Side-chain requirements of a minibinder against a STAS/SEC14 domain-containing protein

The target is a STAS/SEC14 domain-containing protein from Actinomycetes, possibly a single domain of it.

Target sequence: MLTTDAIAGTNIVTAAYSGSIGTEEMEHLRSTVQQVIDREGSVRLLTEFGDIEPGRIEPKAWIEDLRMTGILGDIEKMAVVAGAAWLQKWTELAGGLIPGEVETFDAGQRDEARDWLRS

Starting minibinder sequence: GPSVYERLREAVRRDRAEARRIVIELARNGTDEELEQILAFVRDNPERAPYLLGGSGLTFAGFLELASQ

Computed backbone of the complex, before any changes:
């Protein structure tokens, strides 16, 4: 499941990934992010990663997520919330590739991540 | 002309920044078929996933999980 929310009055979008991921869920996230960028000029992202099941990701969901690579330059701030082992791998492999400000937060620190994105 | 797959293969040999620019351009303007070739290339070259796909979220997480096997 991928759950997307836009926080009213801000340029913050939250995305929580777990289990199986469908094409429509990815289309909704991408559309939501694009609408915020179009309105505000940039976006701040809270991305939360639970246990994802790669074999249960729809083929077109992979393509929709890949299109998100096209908007990285519009990300002002990105908070990544996940388990510590996952965060270590993400920081090592991808953390330097996002041009905006990036911070990581442990799974119990979603509120801290949200507060940081508002600052 | 060369396919997206062949363009990526040549780019990663010479300049990782060019390979990433190709991915970003196609993410914005490419067809589904062109993006499928990016995914095929990354499946064949999983060590290149971080700098080609970094920031895509789900795609990166999916390849990270596969690489841990």
């Amino acid at each position: 499941m991928l759950t997307t929310d836009a926080i009213a009055g801000t340029n913050i979008v939250t995305a929580a990934y777990s289990g199986s991921i469908g094409t429509e869920e990815m289309e909704h996230l991408r559309s939501t992010v694009q609408q915020v960028i179009d309105r505000e000029g940039s976006v701040r992202l809270l991305t939360e990663f639970g246990d994802i099941e790669p074999g249960r990701i729809e083929p077109k969901a992979w393509i929709e997520d890949l299109r998100m690579t096209g908007i990285l330059g519009d990300i002002e701030k990105m908070a990544v919330v996940a388990g510590a082992a996952w965060l270590q791998k993400w920081t090592e492999l991808a953390g330097g590739l996002i041009p905006g400000e990036v911070e990581t937060f442990d799974a119990g620190q979603r509120d801290e991540a949200r507060d940081w994105l508002r600052s | 002309g060369p396919s997206v797959y062949e363009r990526l293969r040549e780019a990663v040999r010479r300049d990782r920044a060019e390979a990433r620019r190709i991915v970003i351009e196609l993410a914005r303007n490419g067809t589904d078929e062109e993006l499928e070739q990016i995914l095929a290339f990354v499946r064949d070259n999983p060590e290149r996933a971080p700098y080609l796909l970094g920031g895509s979220g789900l795609t990166f997480a999916g390849f990270l999980e596969l690489a841990s096997q």

All structures and effects on binding described here are computed rather than measured, and each outcome reflects how a predicted interface scores.

The first step introduces T59S/A67R into the starting binder and leaves the modelled interaction about as strong as before. In the binder's fifth helix, serine keeps the backbone hydrogen bond to target D65 but loses threonine's other bond to it and the contact with target W62. The new arginine finds no steady partner. The starting design remains the parent, the best design so far.

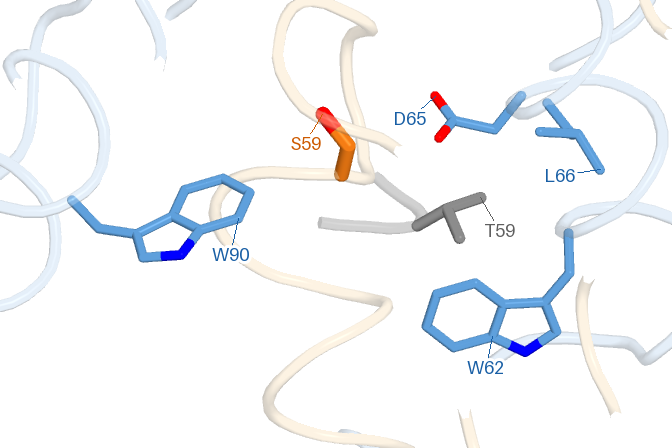
T59S near target W62, D65, L66 and W90, with the old side chain gray, the new one orange and target residues blue. Only one of the repeated predictions is pictured each time, with dashes for its possible hydrogen bonds; the text counts only contacts that most of the models share.

R28Y, in the second helix, gives a poorer predicted binder and is discarded. Arginine lies against target G70 and hydrogen-bonds to its backbone, whereas tyrosine only grazes it. A long, flexible donor probably reaches this backbone more easily than a rigid ring can.

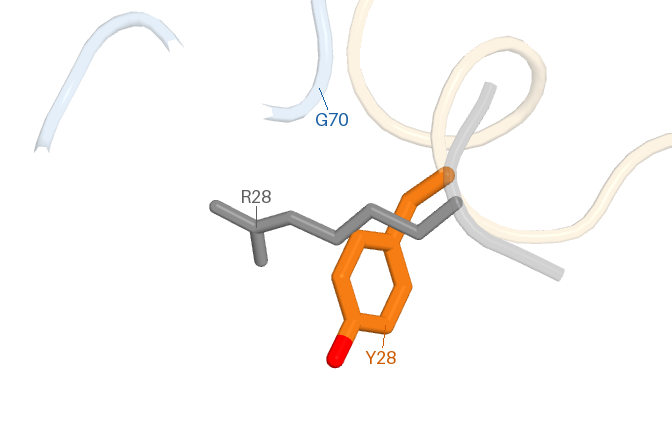
R28Y beside target G70.

With L53V/G57F/A67R the modelled interface improves, and this design becomes the parent. Phenylalanine in the fifth helix reaches target Y17, L45, F49 and M78, a hydrophobic patch that glycine left almost unused, and its backbone bonds to target D65. Valine in the preceding loop settles against target L66, while the arginine again lacks a steady contact. Filling the patch is a plausible explanation, although no change is tested alone.

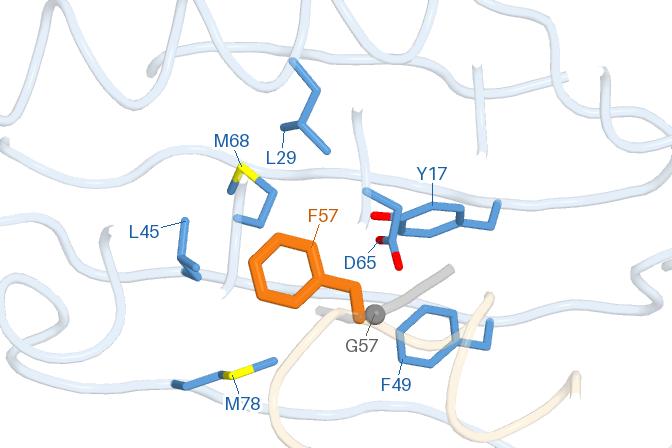
G57F among target Y17, L45, F49, D65 and M78.

V23L/L39H/E65Q makes the modelled interaction much weaker, so the parent stands. Binder L39, in the third helix, spans target W62, I63 and L66, but the more polar histidine retains only W62, and neighbouring binder L35 also loses target L66. The new leucine meets target T69, and the glutamine has no steady partner. Reduced cover of this hydrophobic helix face may account for the loss.

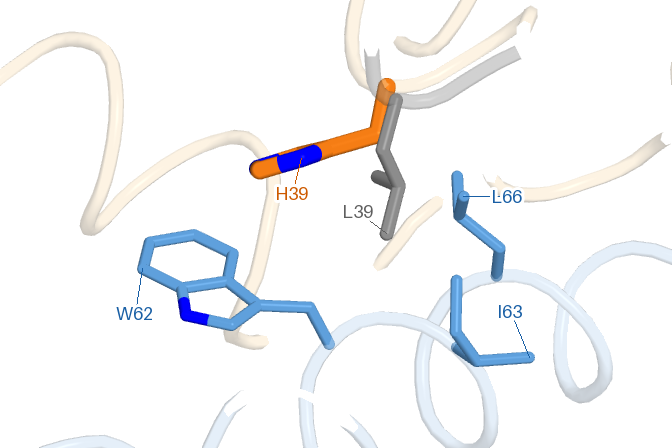
L39H facing target W62, I63 and L66.

L26N/G30D/D32T is far inferior by the score and is set aside. Binder D32 forms salt bridges with target K60 and R67, which threonine replaces with a hydrogen bond to R67. The new aspartate at loop position 30 pairs with that same arginine, but glycine's backbone bond to it disappears, as does a faint contact from binder position 26. Relocating the charge does not appear to substitute for the original geometry.

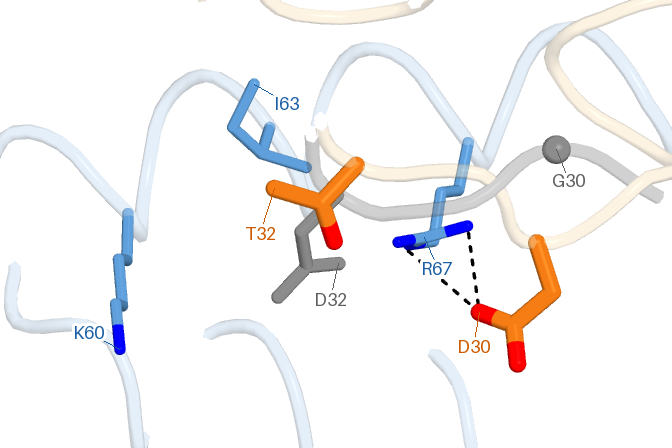
D32T and G30D near target K60, I63 and R67.

The modelled interface deteriorates with P50S/S56R, and neither change is kept. Serine loses the contact that proline, in the fourth helix, makes with target L93. At loop position 56, arginine gives up the hydrogen bond to target D65 and only brushes target M78 and W90. The binder shifts, and its F57 loses the backbone bond to target D65, suggesting that arginine is too bulky here despite its complementary charge.

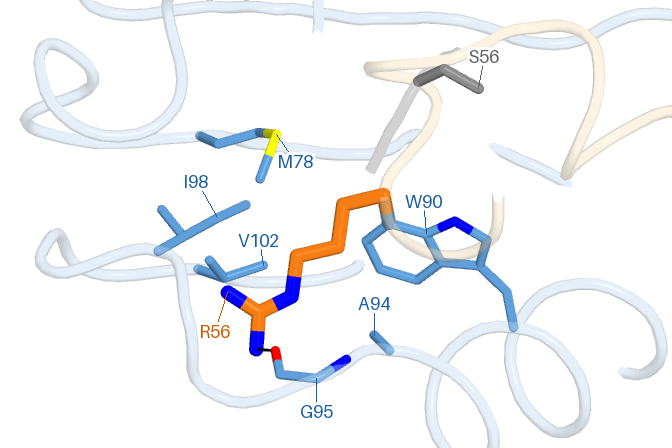
S56R near target M78, W90, A94 and I98, with the old binder laid onto the new pose.

L58D/T59V weakens the modelled interaction and is rejected. In the parent, binder L58 rests against target I52, and binder T59 hydrogen-bonds to target D65. After the changes the pose shifts, placing valine against target F49, W86 and W90 and leaving aspartate with only marginal contacts. A carboxylate is probably costly in a largely nonpolar site that already holds an acidic residue.

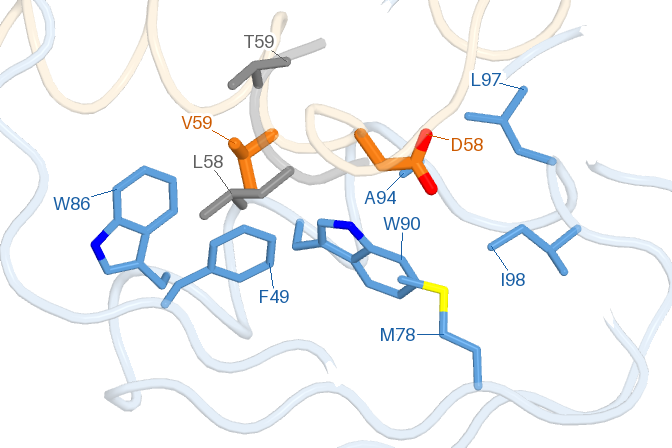
L58D and T59V near target F49, M78, W86 and W90, with the old binder superposed on the new pose.

G54P/G62R yields a better predicted binder, which takes over as the parent. Both glycines made little or no contact. Proline in the binder loop now meets target L97, and arginine in the fifth helix lies along target P54 and W62. Nearby, binder F57 exchanges target Y17 for W90, and binder F60 gains target W86 and K89. Added surface and a stiffer loop may both contribute.

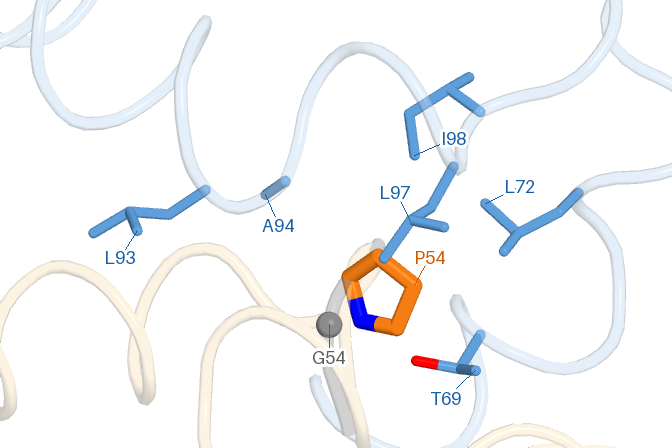
G54P among target T69, L72, L93, A94 and L97.

Under L35E/F60H the modelled interface deteriorates sharply, and the parent is retained. Binder L35 normally contacts target I63, L66 and R67, while binder F60 sits among target W86, K89, W90 and L93. The variant cannot be placed reliably, so its contacts are unknown. Making both hydrophobic anchors more polar presumably removes much of what holds the binder in position.

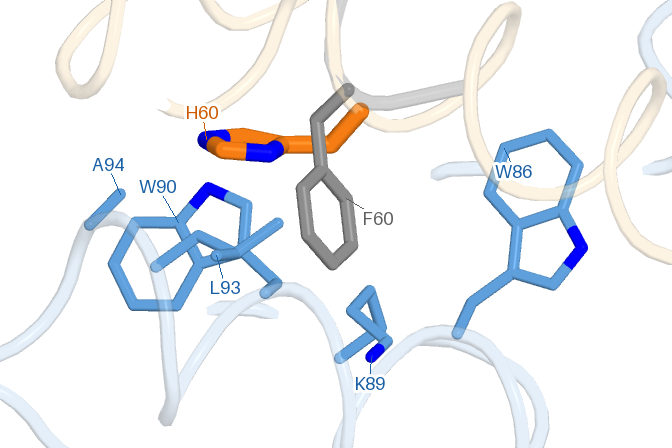
F60H with target W86, K89, W90, L93 and A94.

R20H/P50N/R67S is inferior by the score and goes no further. Histidine trades a faint contact with target L97 for one with T69, and asparagine still reaches target L93. Serine removes a positive charge close to target K89, which ought to help, yet binder F60 loses its contact with that lysine. These small differences do not clearly explain the result.

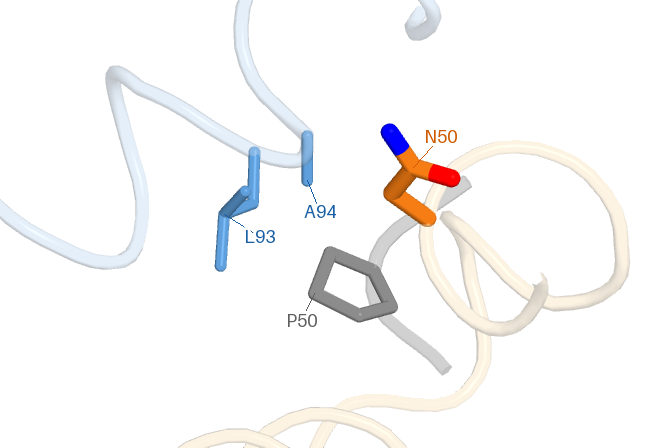
P50N beside target L93 and A94.

The modelled interaction gets weaker with V53L/G55A, leaving the parent in place. Leucine contacts target L66 just as valine does, but alanine loses the backbone hydrogen bond from binder G55 to target T69. Contacts gained elsewhere do not compensate. The loop may need a conformation that favors glycine, although the larger residue at position 53 could also be responsible.

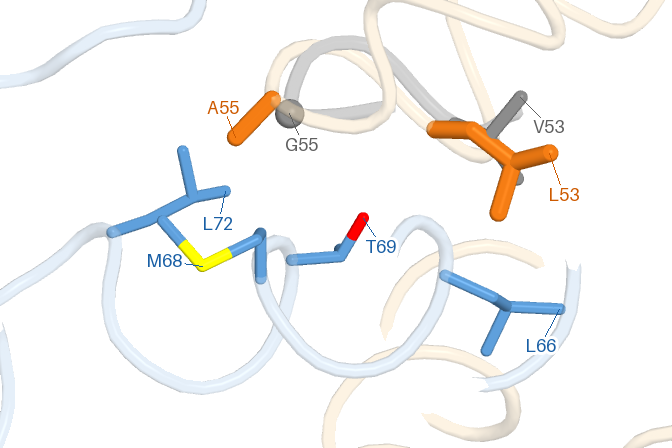
G55A and V53L near target L66, M68, T69 and L72.

E36D/G55L produces a poorer predicted binder and is dropped. Leucine reaches target M68, L72, I75 and M78, but the backbone bond to target T69 is again missing, and binder F57 loses target M78 and W90. The shorter aspartate in the third helix scarcely reaches target I63. The new hydrophobic contacts seem to come at the expense of established ones.

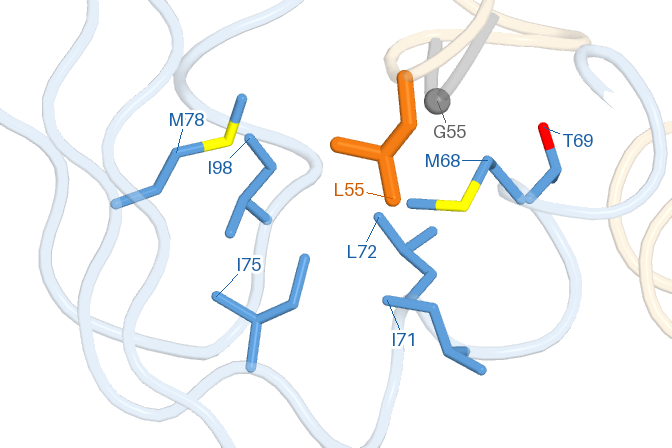
G55L among target M68, T69, L72, I75 and M78.

T59S/F63Y is superior by the score and becomes the parent. Serine, like threonine in this background, lies only loosely against target W62 and D65, and tyrosine preserves phenylalanine's contact with target L93. The earlier neutral step containing T59S hints that tyrosine matters more, but the backgrounds differ, and the contacts do not explain the gain.

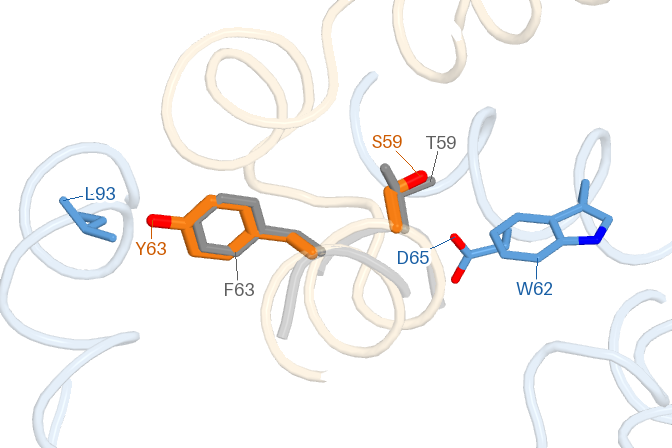
T59S and F63Y with target W62, D65 and L93.

V53I alone weakens the modelled interaction, so valine stays. Both side chains contact target L66, and they differ by only a methylene group. Since leucine here also belongs to less favored designs, the loop may have room for only a compact hydrophobic residue.

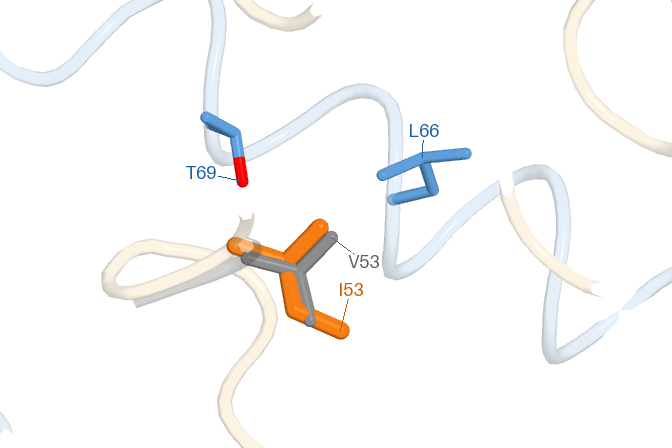
V53I beside target L66 and T69.

With E65Y the modelled interaction gets stronger, and the change is carried forward. Glutamate and tyrosine, late in the fifth helix, both contact target P54. Aromatic rings often stack favorably against proline, so the benefit probably comes from a better match to the same partner.

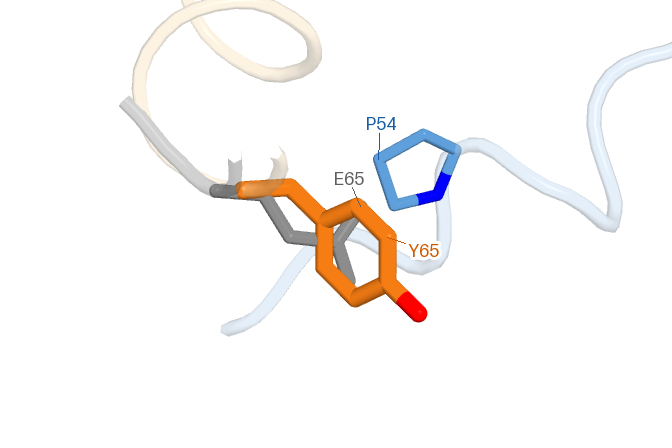
E65Y beside target P54.

A27D/G30D/S59L gives a far poorer predicted binder and is not adopted. In the parent, binder A27 fits against target R67 and T69, the backbone of binder G30 bonds to target R67, and binder S59 lies near target W62 and D65. No dependable arrangement emerges for the variant. Charge or bulk at these small residues may prevent close approach, but their separate effects are unresolved.

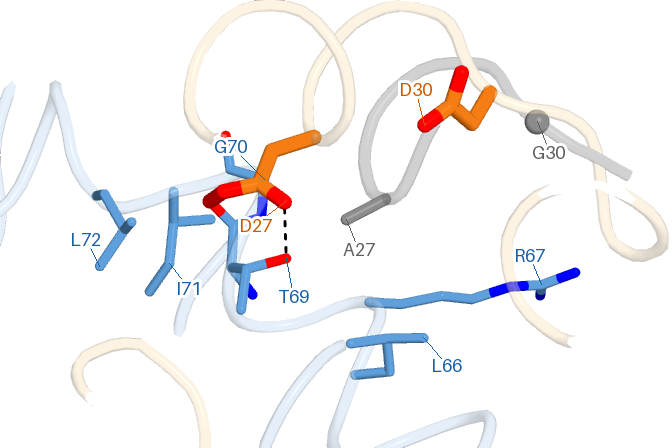
A27D and G30D with target L66, R67, T69 and G70.

P50N/R62W/Y63L makes the modelled interface deteriorate greatly, and the parent is unchanged. Tryptophan fails to keep arginine's contacts with target P54 and W62, leucine loses target L93, and asparagine moves from target L93 to W90. Binder F57 and F60 also part from target W86. Hydrophobic character alone appears insufficient without suitable shape and reach.

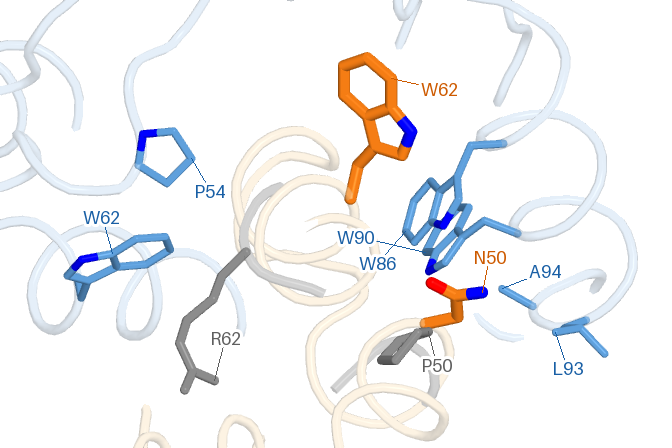
P50N and R62W with target P54, W62, W90 and L93.

By the score, L58F/F60M/A61E is far inferior and is discarded. Binder L58 in the current parent contacts target Y17, I21, I57 and W62 and makes a backbone bond to target D65, whereas phenylalanine meets only target I52. Methionine loses the former ring's contacts with target W86, K89 and W90, and glutamate loses alanine's contact with target I52. Together the changes seem to unseat the centre of the fifth helix.

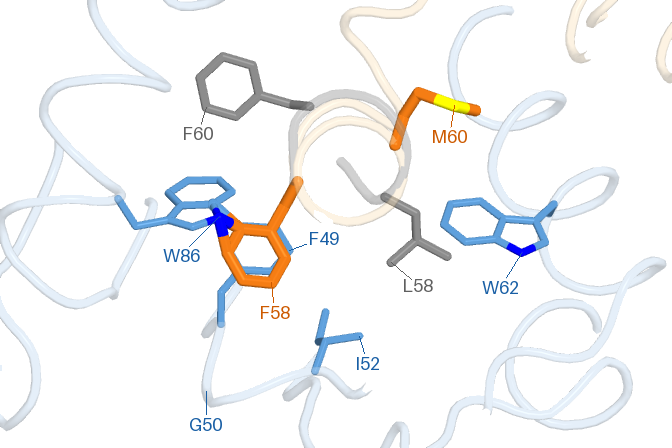
L58F and F60M near target F49, I52, W62 and W86, with the old binder overlaid on the new pose.

L35V/I38M/S56A leaves the modelled interaction much weaker and is not kept. The shorter valine retains target I63 and L66 but misses R67, while methionine still meets target L66. Alanine lacks serine's hydroxyl for bonding to target D65, and binder G55 loses its backbone bond to target T69. Binder S59 gains bonds to target D65, apparently without making up for these losses.

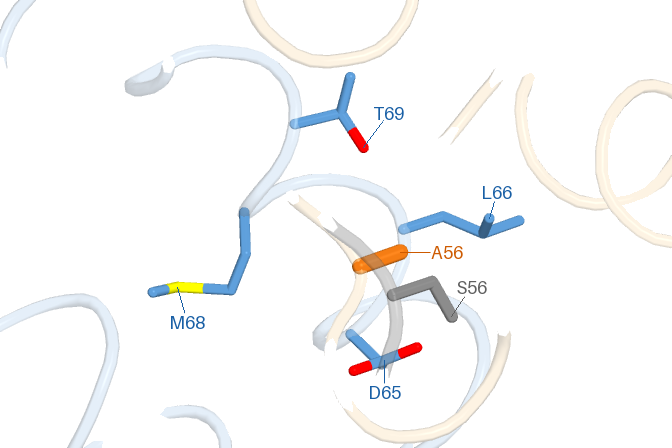
S56A near target D65, L66, M68 and T69.

The best design overall carries L53V/G54P/G57F/T59S/G62R/F63Y/E65Y/A67R. It is a far better predicted binder than the starting design, and its interface is modelled with confidence.

Final sequence: GPSVYERLREAVRRDRAEARRIVIELARNGTDEELEQILAFVRDNPERAPYLVPGSFLSFARYLYLRSQ

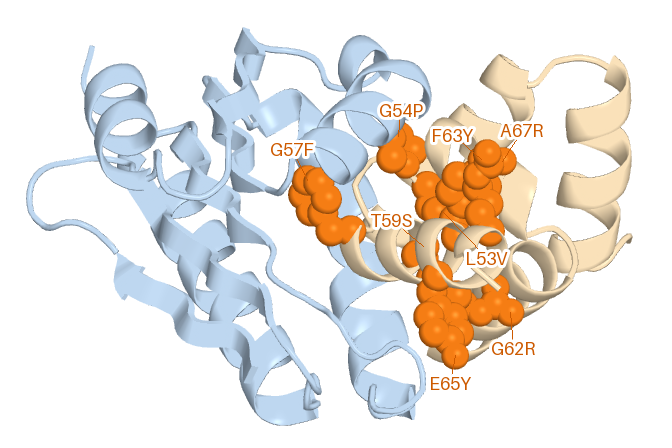
The final complex, with the target pale blue, the binder pale orange and side chains that differ from the start as orange spheres.

Against this target, the predictions favor a fifth helix with well-fitted hydrophobic anchors: binder F57 against target F49, M78, W86 and W90, binder L58 against target Y17, I21, I57 and W62, and binder F60 against target W86, K89 and W90. Around them, binder R62 and Y65 cover target P54, and binder P50 and Y63 cover target L93. Of the retained changes, only E65Y shows its benefit in isolation, and the binder's R67 has no demonstrated value.

In the binder loop, the predictions favor compact V53 and P54, glycine at 55 for the backbone bond to target T69, and a small hydrogen-bond donor at 56 for target D65. The earlier helices are best left with a small residue at 27, R28 reaching the target G70 backbone, acidic D32 paired with target R67, and leucines at 35 and 39 over target I63 and L66. Although the evidence comes mostly from combined changes, the predictions disfavor polar or charged replacements for the hydrophobic anchors, aspartate in place of binder G30, and added bulk at binder positions 53, 55 and 56.